# Designing an antibody Fv against an MmcQ/YjbR family protein

The target is an MmcQ/YjbR family DNA-binding protein from an unclassified Mucilaginibacter.

Target sequence: MDTVRQIAFSFGDVEETDHFHLRALKANKKIFTTLWQQEQRIMVKLSPTDQSLFHPYDPTIFFPVPNKWGLQGCTFVDLTKVRKDMLRDVIFLAHERAFLKKEK

Starting Fv, with heavy (HC) and light (LC) chains each numbered sequentially: VH: EVQLVQSGAEVKKPGESLKISCKGSGYTFNVILVHWVRQAPGQRLEWMGSIRIEYGEAAYNQKFKDRFVFSLDTSVSTAYLQISSLKAEDTAVYYCARQGLGSRFYWGQGTTVTVSS VL: DIQMTQSPSSVSASVGDRVTITCSASQGIDQVLNWYQQKPGKAPKLLIYHANRLQSGVPSRFSGSGSGTDFTLTISSLQPEDFATYYCQYYFLRYATFGGGTKLEIK

Computed backbone of the complex, before any changes:
């Protein structure tokens, strides 16, 4: 989990907050990552397009949340298997998305 | 296999403009960004900037914020570099490189641009 | 801005020699560094990614090492086809920086 925080905070304008029973990372007033300590994974809020890039690359590492949020792009990342460079990529894309305008 | 095909060589006069294309051929490929890289004759590789595939948002190296415009037509899997008000020092080979997952870059063959009077 | 300093700028070597090329970053970049080979008139060819991972189809005589600020490309036994210019590249999504290049010439 400390690696996830180090990566996310390096992108700037990030705060950590509570989200139900989880810790979450927030940018531009939007949660973009939740920390699943017991499961050793994170959830990242990706677009469906970006999810479609990561999921087929390795579905054991990157897989949709198993509900309507997964259909909208919310993606689990297995921290026990993921390489640091791909972890950085997926966190960056979730962080980037927090700054996109709603109207488009 | 990912293939990138750039438009052909250009010979131009100072003051003219041009538009280089970079087309992904054959299928959708796993890319996040397209980068543009310049190499003047006998010189090092020089990063010009990149454009985000999904949103069309460009980031430019400060040296290239003027006269150089990146754009996309995602319907035909093509990225473009437009150079206006060409100068002799714009003579170079211009490469597109698509950035995929996990530090992987896929390069086009390059487009040679010659600007002479 | 991260600066990449590559040395030497050129090296002369014979077939069979061991060659080492270095690249230094102006600040820590973990292992976010690629190595390329470029021959005249050709696009750069990726050799090593993530500092030390060999790209598919690249001969095993090529290896990379380093983390943080100092990185090394090694060719363990130089072959005739290895005479080219070599570049290191730092990248971060949206941004990239190349080293100045190292020209490897036949002695």
């Amino acid at each position: 989990m400390d690696t996830v925080r180090q990566i996310a905070f390096s992108f700037g304008d990030v705060e950590e907050t509570d989200h139900f029973h989880l810790r979450a990372l927030k940018a531009n007033k939007k949660i973009f990552t939740t920390l699943w300590q017991q499961e050793q994974r994170i959830m990242v809020k990706l677009s469906p397009t970006d999810q479609s890039l990561f999921h087929p690359y390795d579905p054991t590492i990157f897989f949709p949340v198993p509900n309507k949020w997964g259909l909208q792009g919310c993606t689990f990342v297995d921290l026990t298997k993921v390489r640091k460079d791909m972890l950085r990529d997926v966190i960056f894309l979730a962080h980037e998305r927090a700054f996109l305008k709603k109207e488009k | 296999e990912v293939q990138l095909v750039q438009s052909g060589a250009e010979v131009k006069k100072p003051g003219e403009s041009l538009k280089i294309s970079c087309k992904g051929s054959g299928y959708t490929f796993n890319v996040i960004l397209v980068h543009w890289v310049r190499q003047a004759p006998g010189q090092r590789l020089e990063w010009m900037g990149s454009i985000r595939i999904e949103y069309g948002e460009a980031a430019y190296n400060q040296k290239f914020k003027d006269r150089f415009v990146f754009s996309l037509d995602t319907s035909v899997s093509t990225a473009y570099l437009q150079i206006s008000s060409l100068k002799a020092e714009d003579t170079a080979v211009y490469y597109c490189a698509r950035q995929g997952l996990g530090s992987r870059f896929y390069w086009g063959q390059g487009t040679t641009v010659t600007v002479s009077s | 801005d991260i600066q990449m300093t590559q040395s030497p700028s050129s090296v002369s070597a014979s077939v069979g020699d061991r060659v080492t090329i270095t690249c230094s970053a102006s600040q820590g970049i973990d292992q976010v560094l690629n190595w390329y080979q470029q021959k005249p008139g050709k696009a750069p060819k990726l050799l090593i990614y993530h500092a030390n991972r060999l790209q598919s189809g690249v001969p095993s005589r090529f290896s990379g090492s380093g983390s943080g600020t100092d990185f090394t490309l090694t060719i363990s036994s130089l072959q005739p086809e290895d005479f080219a210019t070599y570049y290191c590249q730092y990248y971060f999504l949206r941004y990239a920086t190349f080293g100045g290049g190292t020209k490897l010439e036949i002695k």

All structures and outcomes here are computed from models of the binding interface; none is measured.

1. LC V32G is predicted to be neutral. Val32, in CDR-L1, only grazes target Arg88, and glycine makes no consistent contact, so the valine seems to contribute little at this stage. The starting design remains the current lead.

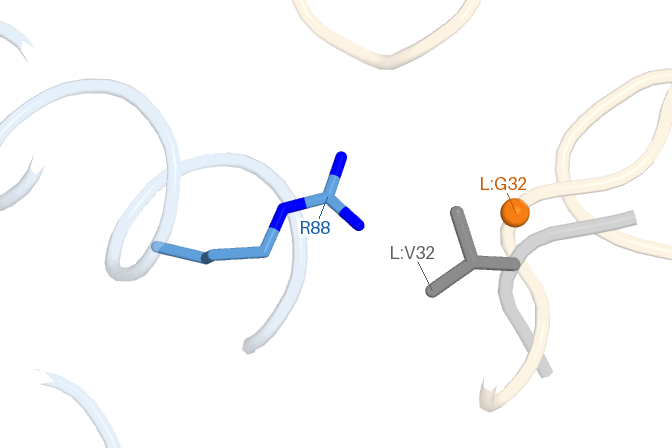
LC V32G beside target Arg88, with the old side chain in gray, the new residue in orange and target residues in blue. The close-ups each come from a single predicted structure, whose polar contacts are dashed; some don't hold up in repeat predictions, and the text doesn't count them.

2. HC G102K is predicted to bind far worse. Gly102, in CDR-H3, lies lightly against target Arg83, Asp85, Met86 and Asp89. The two aspartates might seem to invite a lysine, but the candidate cannot be placed reliably on the target. A likely reading is that the loop approaches too closely to leave room for a long side chain.

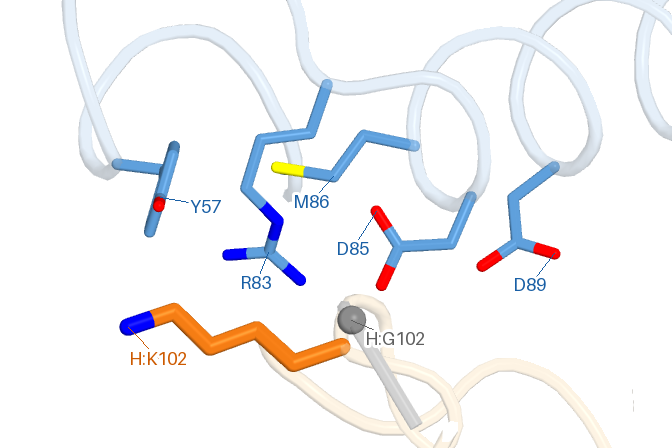
HC G102K with target Tyr57, Arg83, Asp85, Met86 and Asp89.

3. HC L101I/S103G is predicted to improve binding and becomes the current lead. In CDR-H3, Leu101 rests on target Phe54, Tyr57 and Met86; isoleucine keeps both aromatics and trades Met86 for Leu53. Removing the Ser103 hydroxyl costs a hydrogen bond to target Asp85, but LC Tyr91 now supplies one. Gly103 brushes target Arg83, LC His50 settles against that arginine, and LC Phe92 leaves target Phe11. The interface appears to reseat, and neither swap can be credited alone.

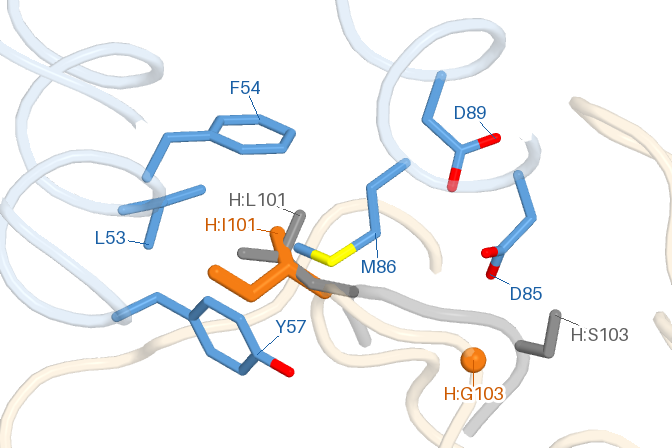
HC L101I/S103G with target Leu53, Phe54, Tyr57, Asp85, Met86 and Asp89.

4. With HC N30T, predicted binding is essentially unchanged, and the swap is not kept. Asn30, in CDR-H1, leans on target Leu53, whereas threonine only skims Leu53 and Thr49. Loosening this contact has no clear cost, which suggests it is peripheral.

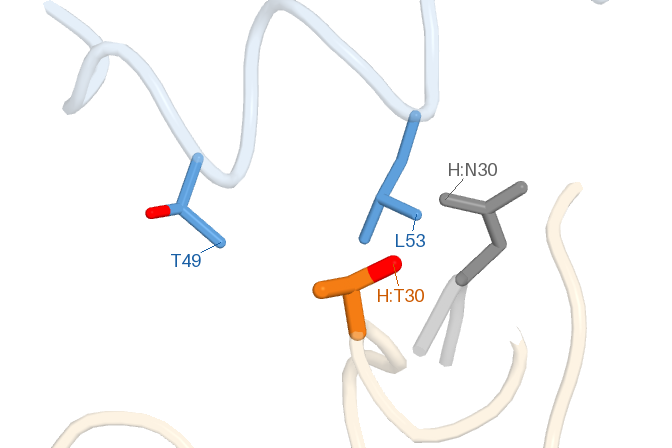
HC N30T near target Thr49 and Leu53, with the old binder superposed on the new pose.

5. HC I101L/LC R53Y ranks about level with the current lead, which stays. The restored leucine covers target Leu53, Phe54 and Tyr57 and adds Met86. In CDR-L2, tyrosine removes a positive charge from beside target Arg83 but makes only a glancing contact. Unless the swaps offset each other, the hydrophobic patch accepts either aliphatic residue and the charge repulsion matters little.

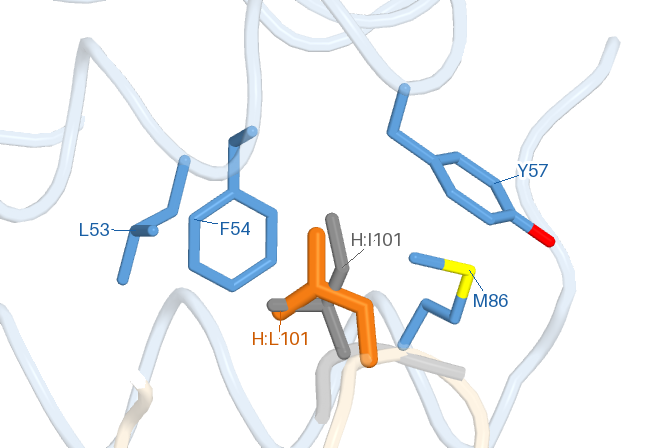
HC I101L against target Leu53, Phe54, Tyr57 and Met86.

6. HC Y55R is predicted to be strongly deleterious. The CDR-H2 tyrosine lies against target Glu96 and Leu100. Arginine forms a salt bridge with Glu96 and reaches target Phe99, but gives up Leu100. Since Glu96 already pairs with HC Arg52 and LC Arg94 in the starting design, another cation may add little, while the loss of aromatic packing may be expensive.

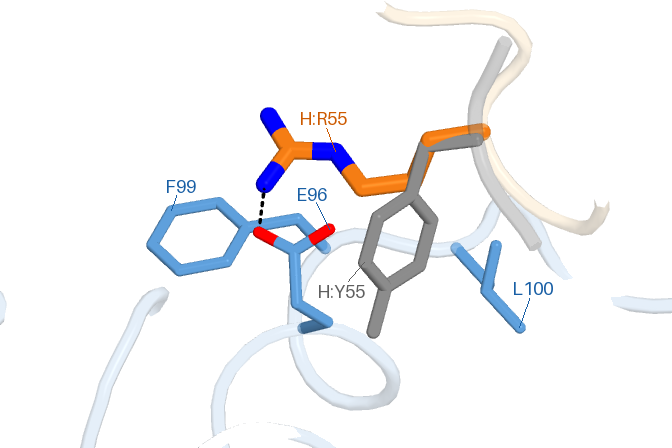
HC Y55R with target Glu96, Phe99 and Leu100, the old binder overlaid on the new pose.

7. HC V31A is predicted to bind far better and takes over as the current lead. The local contacts do not explain it, as valine and alanine both just brush target Leu53 from CDR-H1. Elsewhere, HC Ile101 gains target Met86, and LC Tyr91 both touches and hydrogen-bonds to target Asp89. The HC Gly102 backbone bond to target Arg83 and the LC Asp30 salt bridge to target Lys84 are lost. Perhaps the smaller side chain lets the Fv settle more favorably.

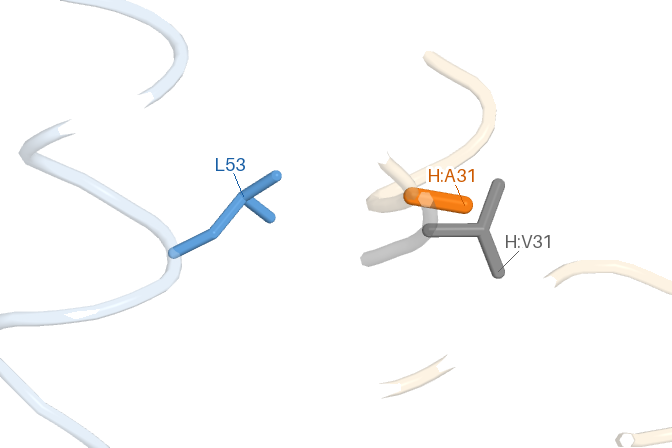
HC V31A next to target Leu53.

8. Predicted binding is much weaker with HC E54R. Glu54, in CDR-H2, sits near the like charge of target Asp50, but it also hydrogen-bonds to target Ser47 and, in the current lead, pairs with target Arg97. Reversing the charge could turn that pairing into repulsion, although the candidate yields no dependable pose in which to check.

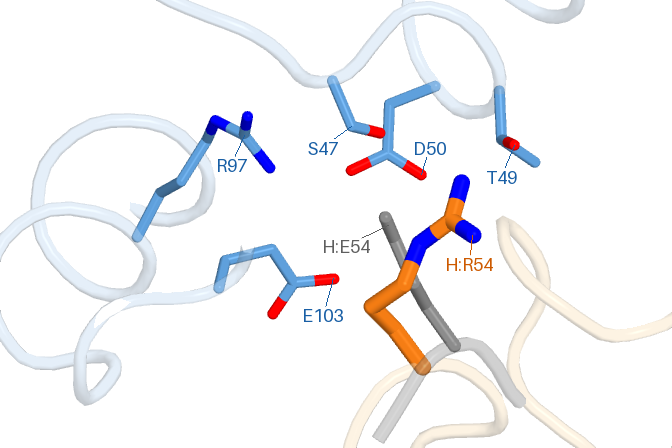
HC E54R overlaid on the earlier pose, with target Ser47, Thr49, Asp50, Arg97 and Glu103.

9. HC I101P is predicted to impair binding severely. Isoleucine spans target Leu53, Phe54, Tyr57 and Met86; proline retains only Leu53 and Phe54, and the Fv shifts on the target. Proline has a shorter reach and restricts the backbone, so it probably both uncovers part of the patch and distorts CDR-H3.

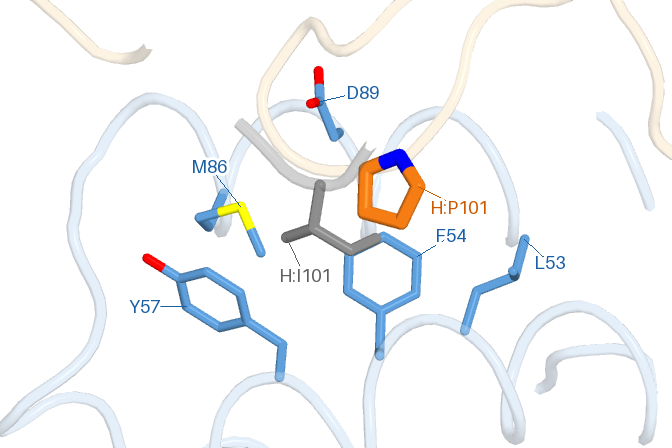
HC I101P with target Leu53, Phe54, Tyr57, Met86 and Asp89.

10. LC F92H makes little difference to predicted binding and is not carried forward. Either ring lies against target Arg88 from CDR-L3, suggesting that a flat side chain suffices even when it is more polar. Meanwhile HC Gly102 regains its backbone bond to target Arg83, and HC Ile101 slips off target Met86.

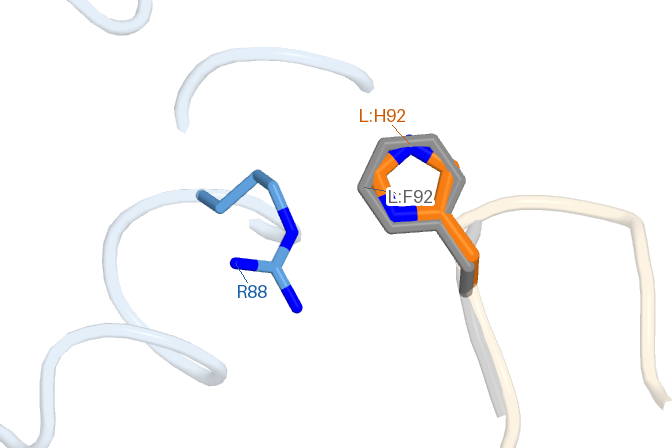
LC F92H against target Arg88.

11. HC L33F is predicted to be beneficial, and this candidate becomes the current lead. Leu33, in CDR-H1, has no lasting contact with the target, while the larger phenylalanine just reaches target Phe92. LC Arg94 comes away from that ring, and LC Tyr91 moves its packing from target Asp89 to Asp85. With so light a new contact, the gain may owe as much to these adjustments as to the aromatic encounter.

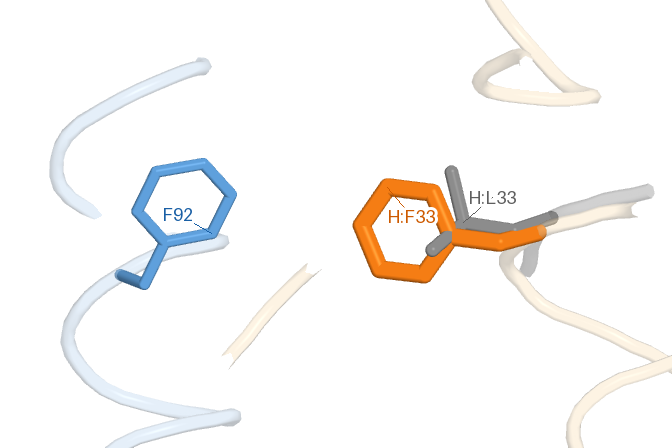
HC L33F near target Phe92.

12. HC F33Y/LC D30G ranks far worse. Beforehand, HC Phe33 grazes target Phe92 and LC Asp30, in CDR-L1, grazes target Lys84; afterwards there is no trustworthy pose. The added hydroxyl may be hard to accommodate, or glycine may loosen CDR-L1 and remove a useful charge. The two effects cannot be separated.

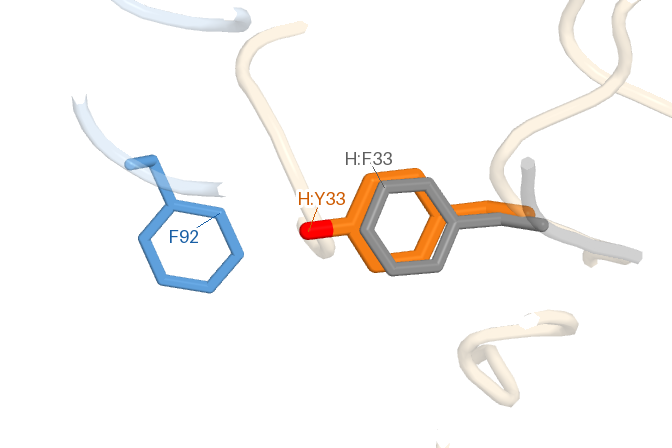
HC F33Y superposed on the earlier pose, beside target Phe92.

13. HC I32L/E54R is predicted to bind much worse. Ile32, in CDR-H1, bridges target Phe54 and Leu93, while leucine holds only Leu93. HC Arg54 lies along target Ser47 and Thr49 without the glutamate's hydrogen bond. LC Leu93 gains contact with target Asp89, but LC Val32 and Tyr91 lose their packing against target Asp85, and Tyr91 its bond to Asp89. Given candidate 8, the arginine could account for the drop, leaving the leucine's effect uncertain.

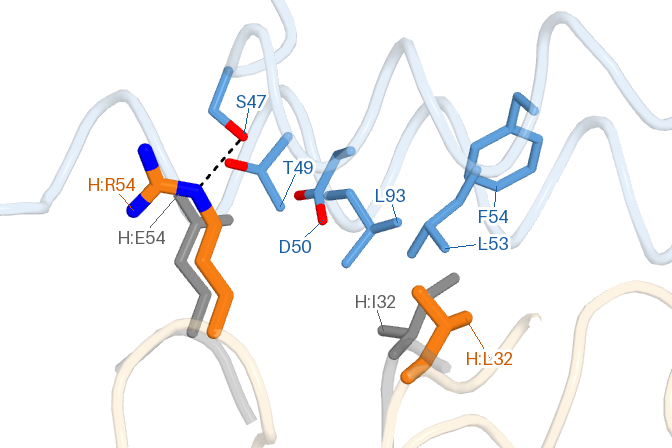
HC I32L/E54R with target Ser47, Thr49, Asp50, Leu53, Phe54 and Leu93.

14. For HC E54R/LC F92H, predicted binding is far weaker. Histidine stays on target Arg88, and arginine keeps the bond to target Ser47 while touching Thr49. HC Asn30 and Phe33 draw closer to target Leu53 and Phe92, respectively. However, HC Ile32 leaves target Phe54, LC Tyr91 loses its bond to target Asp89, and LC Arg94 loses its salt bridge to target Glu96. As F92H alone was predicted to be neutral, the arginine is the likelier cause.

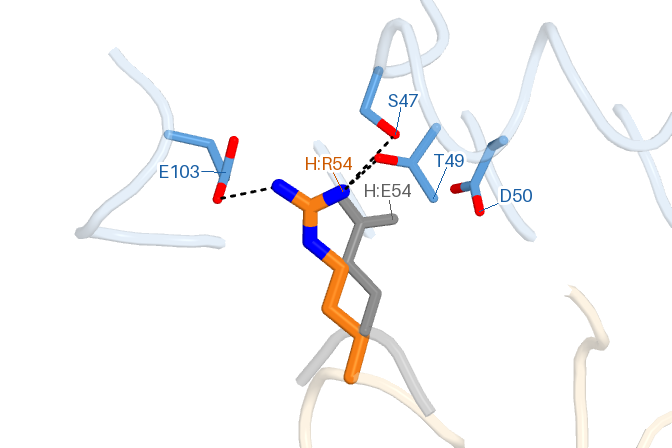
HC E54R with target Ser47, Thr49, Asp50 and Glu103.

15. LC R53S/F92H is predicted to be neutral, so the current lead stands. Serine removes the positive charge near target Arg83 and finds no stable partner, histidine preserves the contact with target Arg88, and LC Tyr91 loses its packing against target Asp85. As in candidate 5, relieving the apparent repulsion brings no evident benefit.

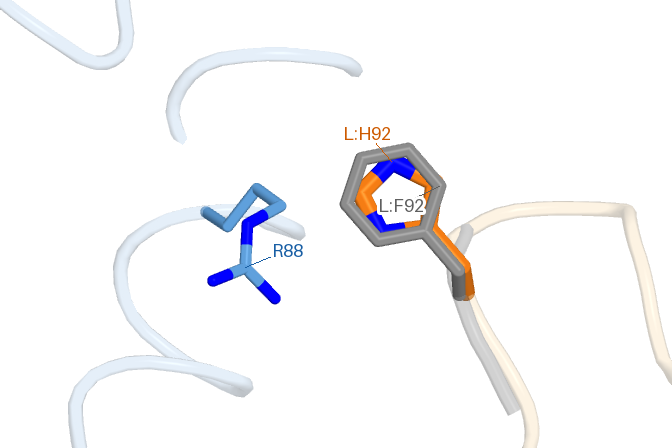
LC F92H beside target Arg88.

16. HC E54R, now alone on the current lead, ranks far worse. Arginine still hydrogen-bonds to target Ser47, so that bond is not enough, and across the interface LC Tyr91 loses its packing on target Asp85 and its bond to Asp89. The current lead lacks the salt bridge to target Arg97, so breaking it cannot be the general explanation. More plausibly, the added bulk or positive charge disturbs how the Fv sits.

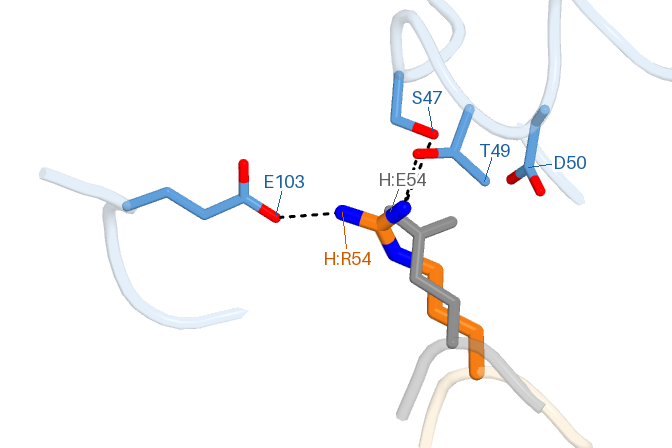
HC E54R among target Ser47, Thr49, Asp50 and Glu103.

17. HC G102K, repeated on the current lead, is predicted to impair binding greatly. Here the glycine backbone hydrogen-bonds to target Arg83, and the lysine candidate again has no reliable placement. The same result in two backgrounds supports the idea that this turn needs glycine's small size or backbone freedom.

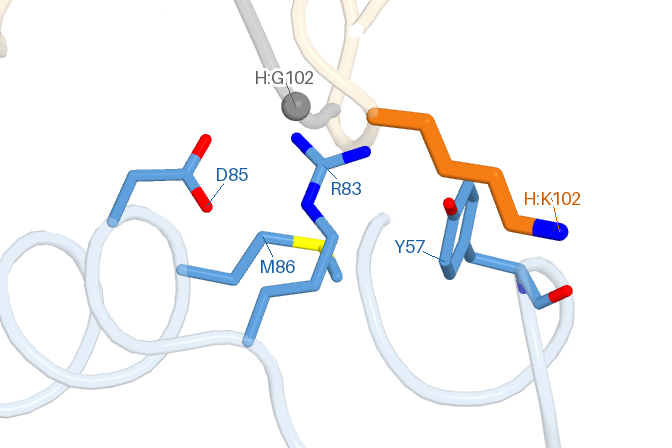
HC G102K overlaid on the earlier pose, with target Tyr57, Arg83, Asp85 and Met86.

The best design overall is candidate 11, which carries HC V31A/L33F/L101I/S103G with an unchanged LC. It is predicted to bind far better than the start, and its interface is modelled with confidence.

Final sequence: VH: EVQLVQSGAEVKKPGESLKISCKGSGYTFNAIFVHWVRQAPGQRLEWMGSIRIEYGEAAYNQKFKDRFVFSLDTSVSTAYLQISSLKAEDTAVYYCARQGIGGRFYWGQGTTVTVSS VL: DIQMTQSPSSVSASVGDRVTITCSASQGIDQVLNWYQQKPGKAPKLLIYHANRLQSGVPSRFSGSGSGTDFTLTISSLQPEDFATYYCQYYFLRYATFGGGTKLEIK

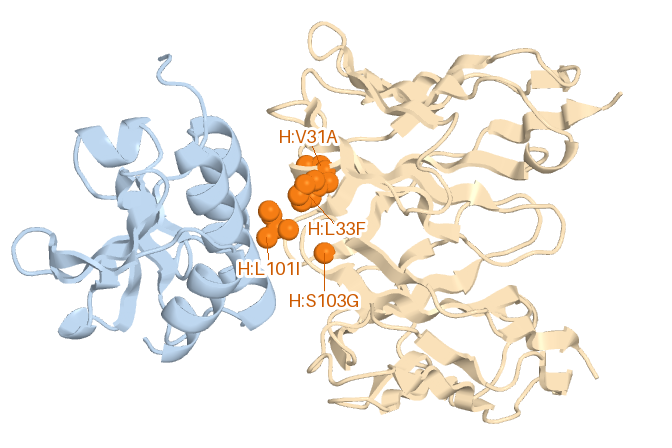
The final complex, with the target in pale blue, the binder in pale orange and side chains that differ from the start as orange spheres.

The predictions favor a binder that covers the target's helical patch of Leu53, Phe54 and Tyr57 with isoleucine or leucine at HC 101, supported by HC Ile32 on target Phe54 and Leu93. They favor small residues at HC 31 and 102, phenylalanine at HC 33 and, at least alongside Ile101, glycine at HC 103.

In CDR-H2, the preferred residues are Glu54 at target Ser47 and Tyr55 against target Glu96 and Leu100. Other modelled contacts come from positions never varied: HC Arg52 pairs with target Asp50 and Glu96, LC Arg94 pairs with target Glu96, LC Tyr91 hydrogen-bonds to target Asp85 and Asp89, and LC Leu93 rests on target Phe11, Arg88 and Phe92. HC 30 and LC 32, 53 and 92 appear tolerant of the swaps tried.

The predictions disfavor proline at HC 101, lysine at HC 102, arginine at HC 54 or 55, and the HC F33Y/LC D30G pair. On this target they reward hydrophobic coverage and a close fit, and a nearby acidic residue is not reason enough to add a positive charge.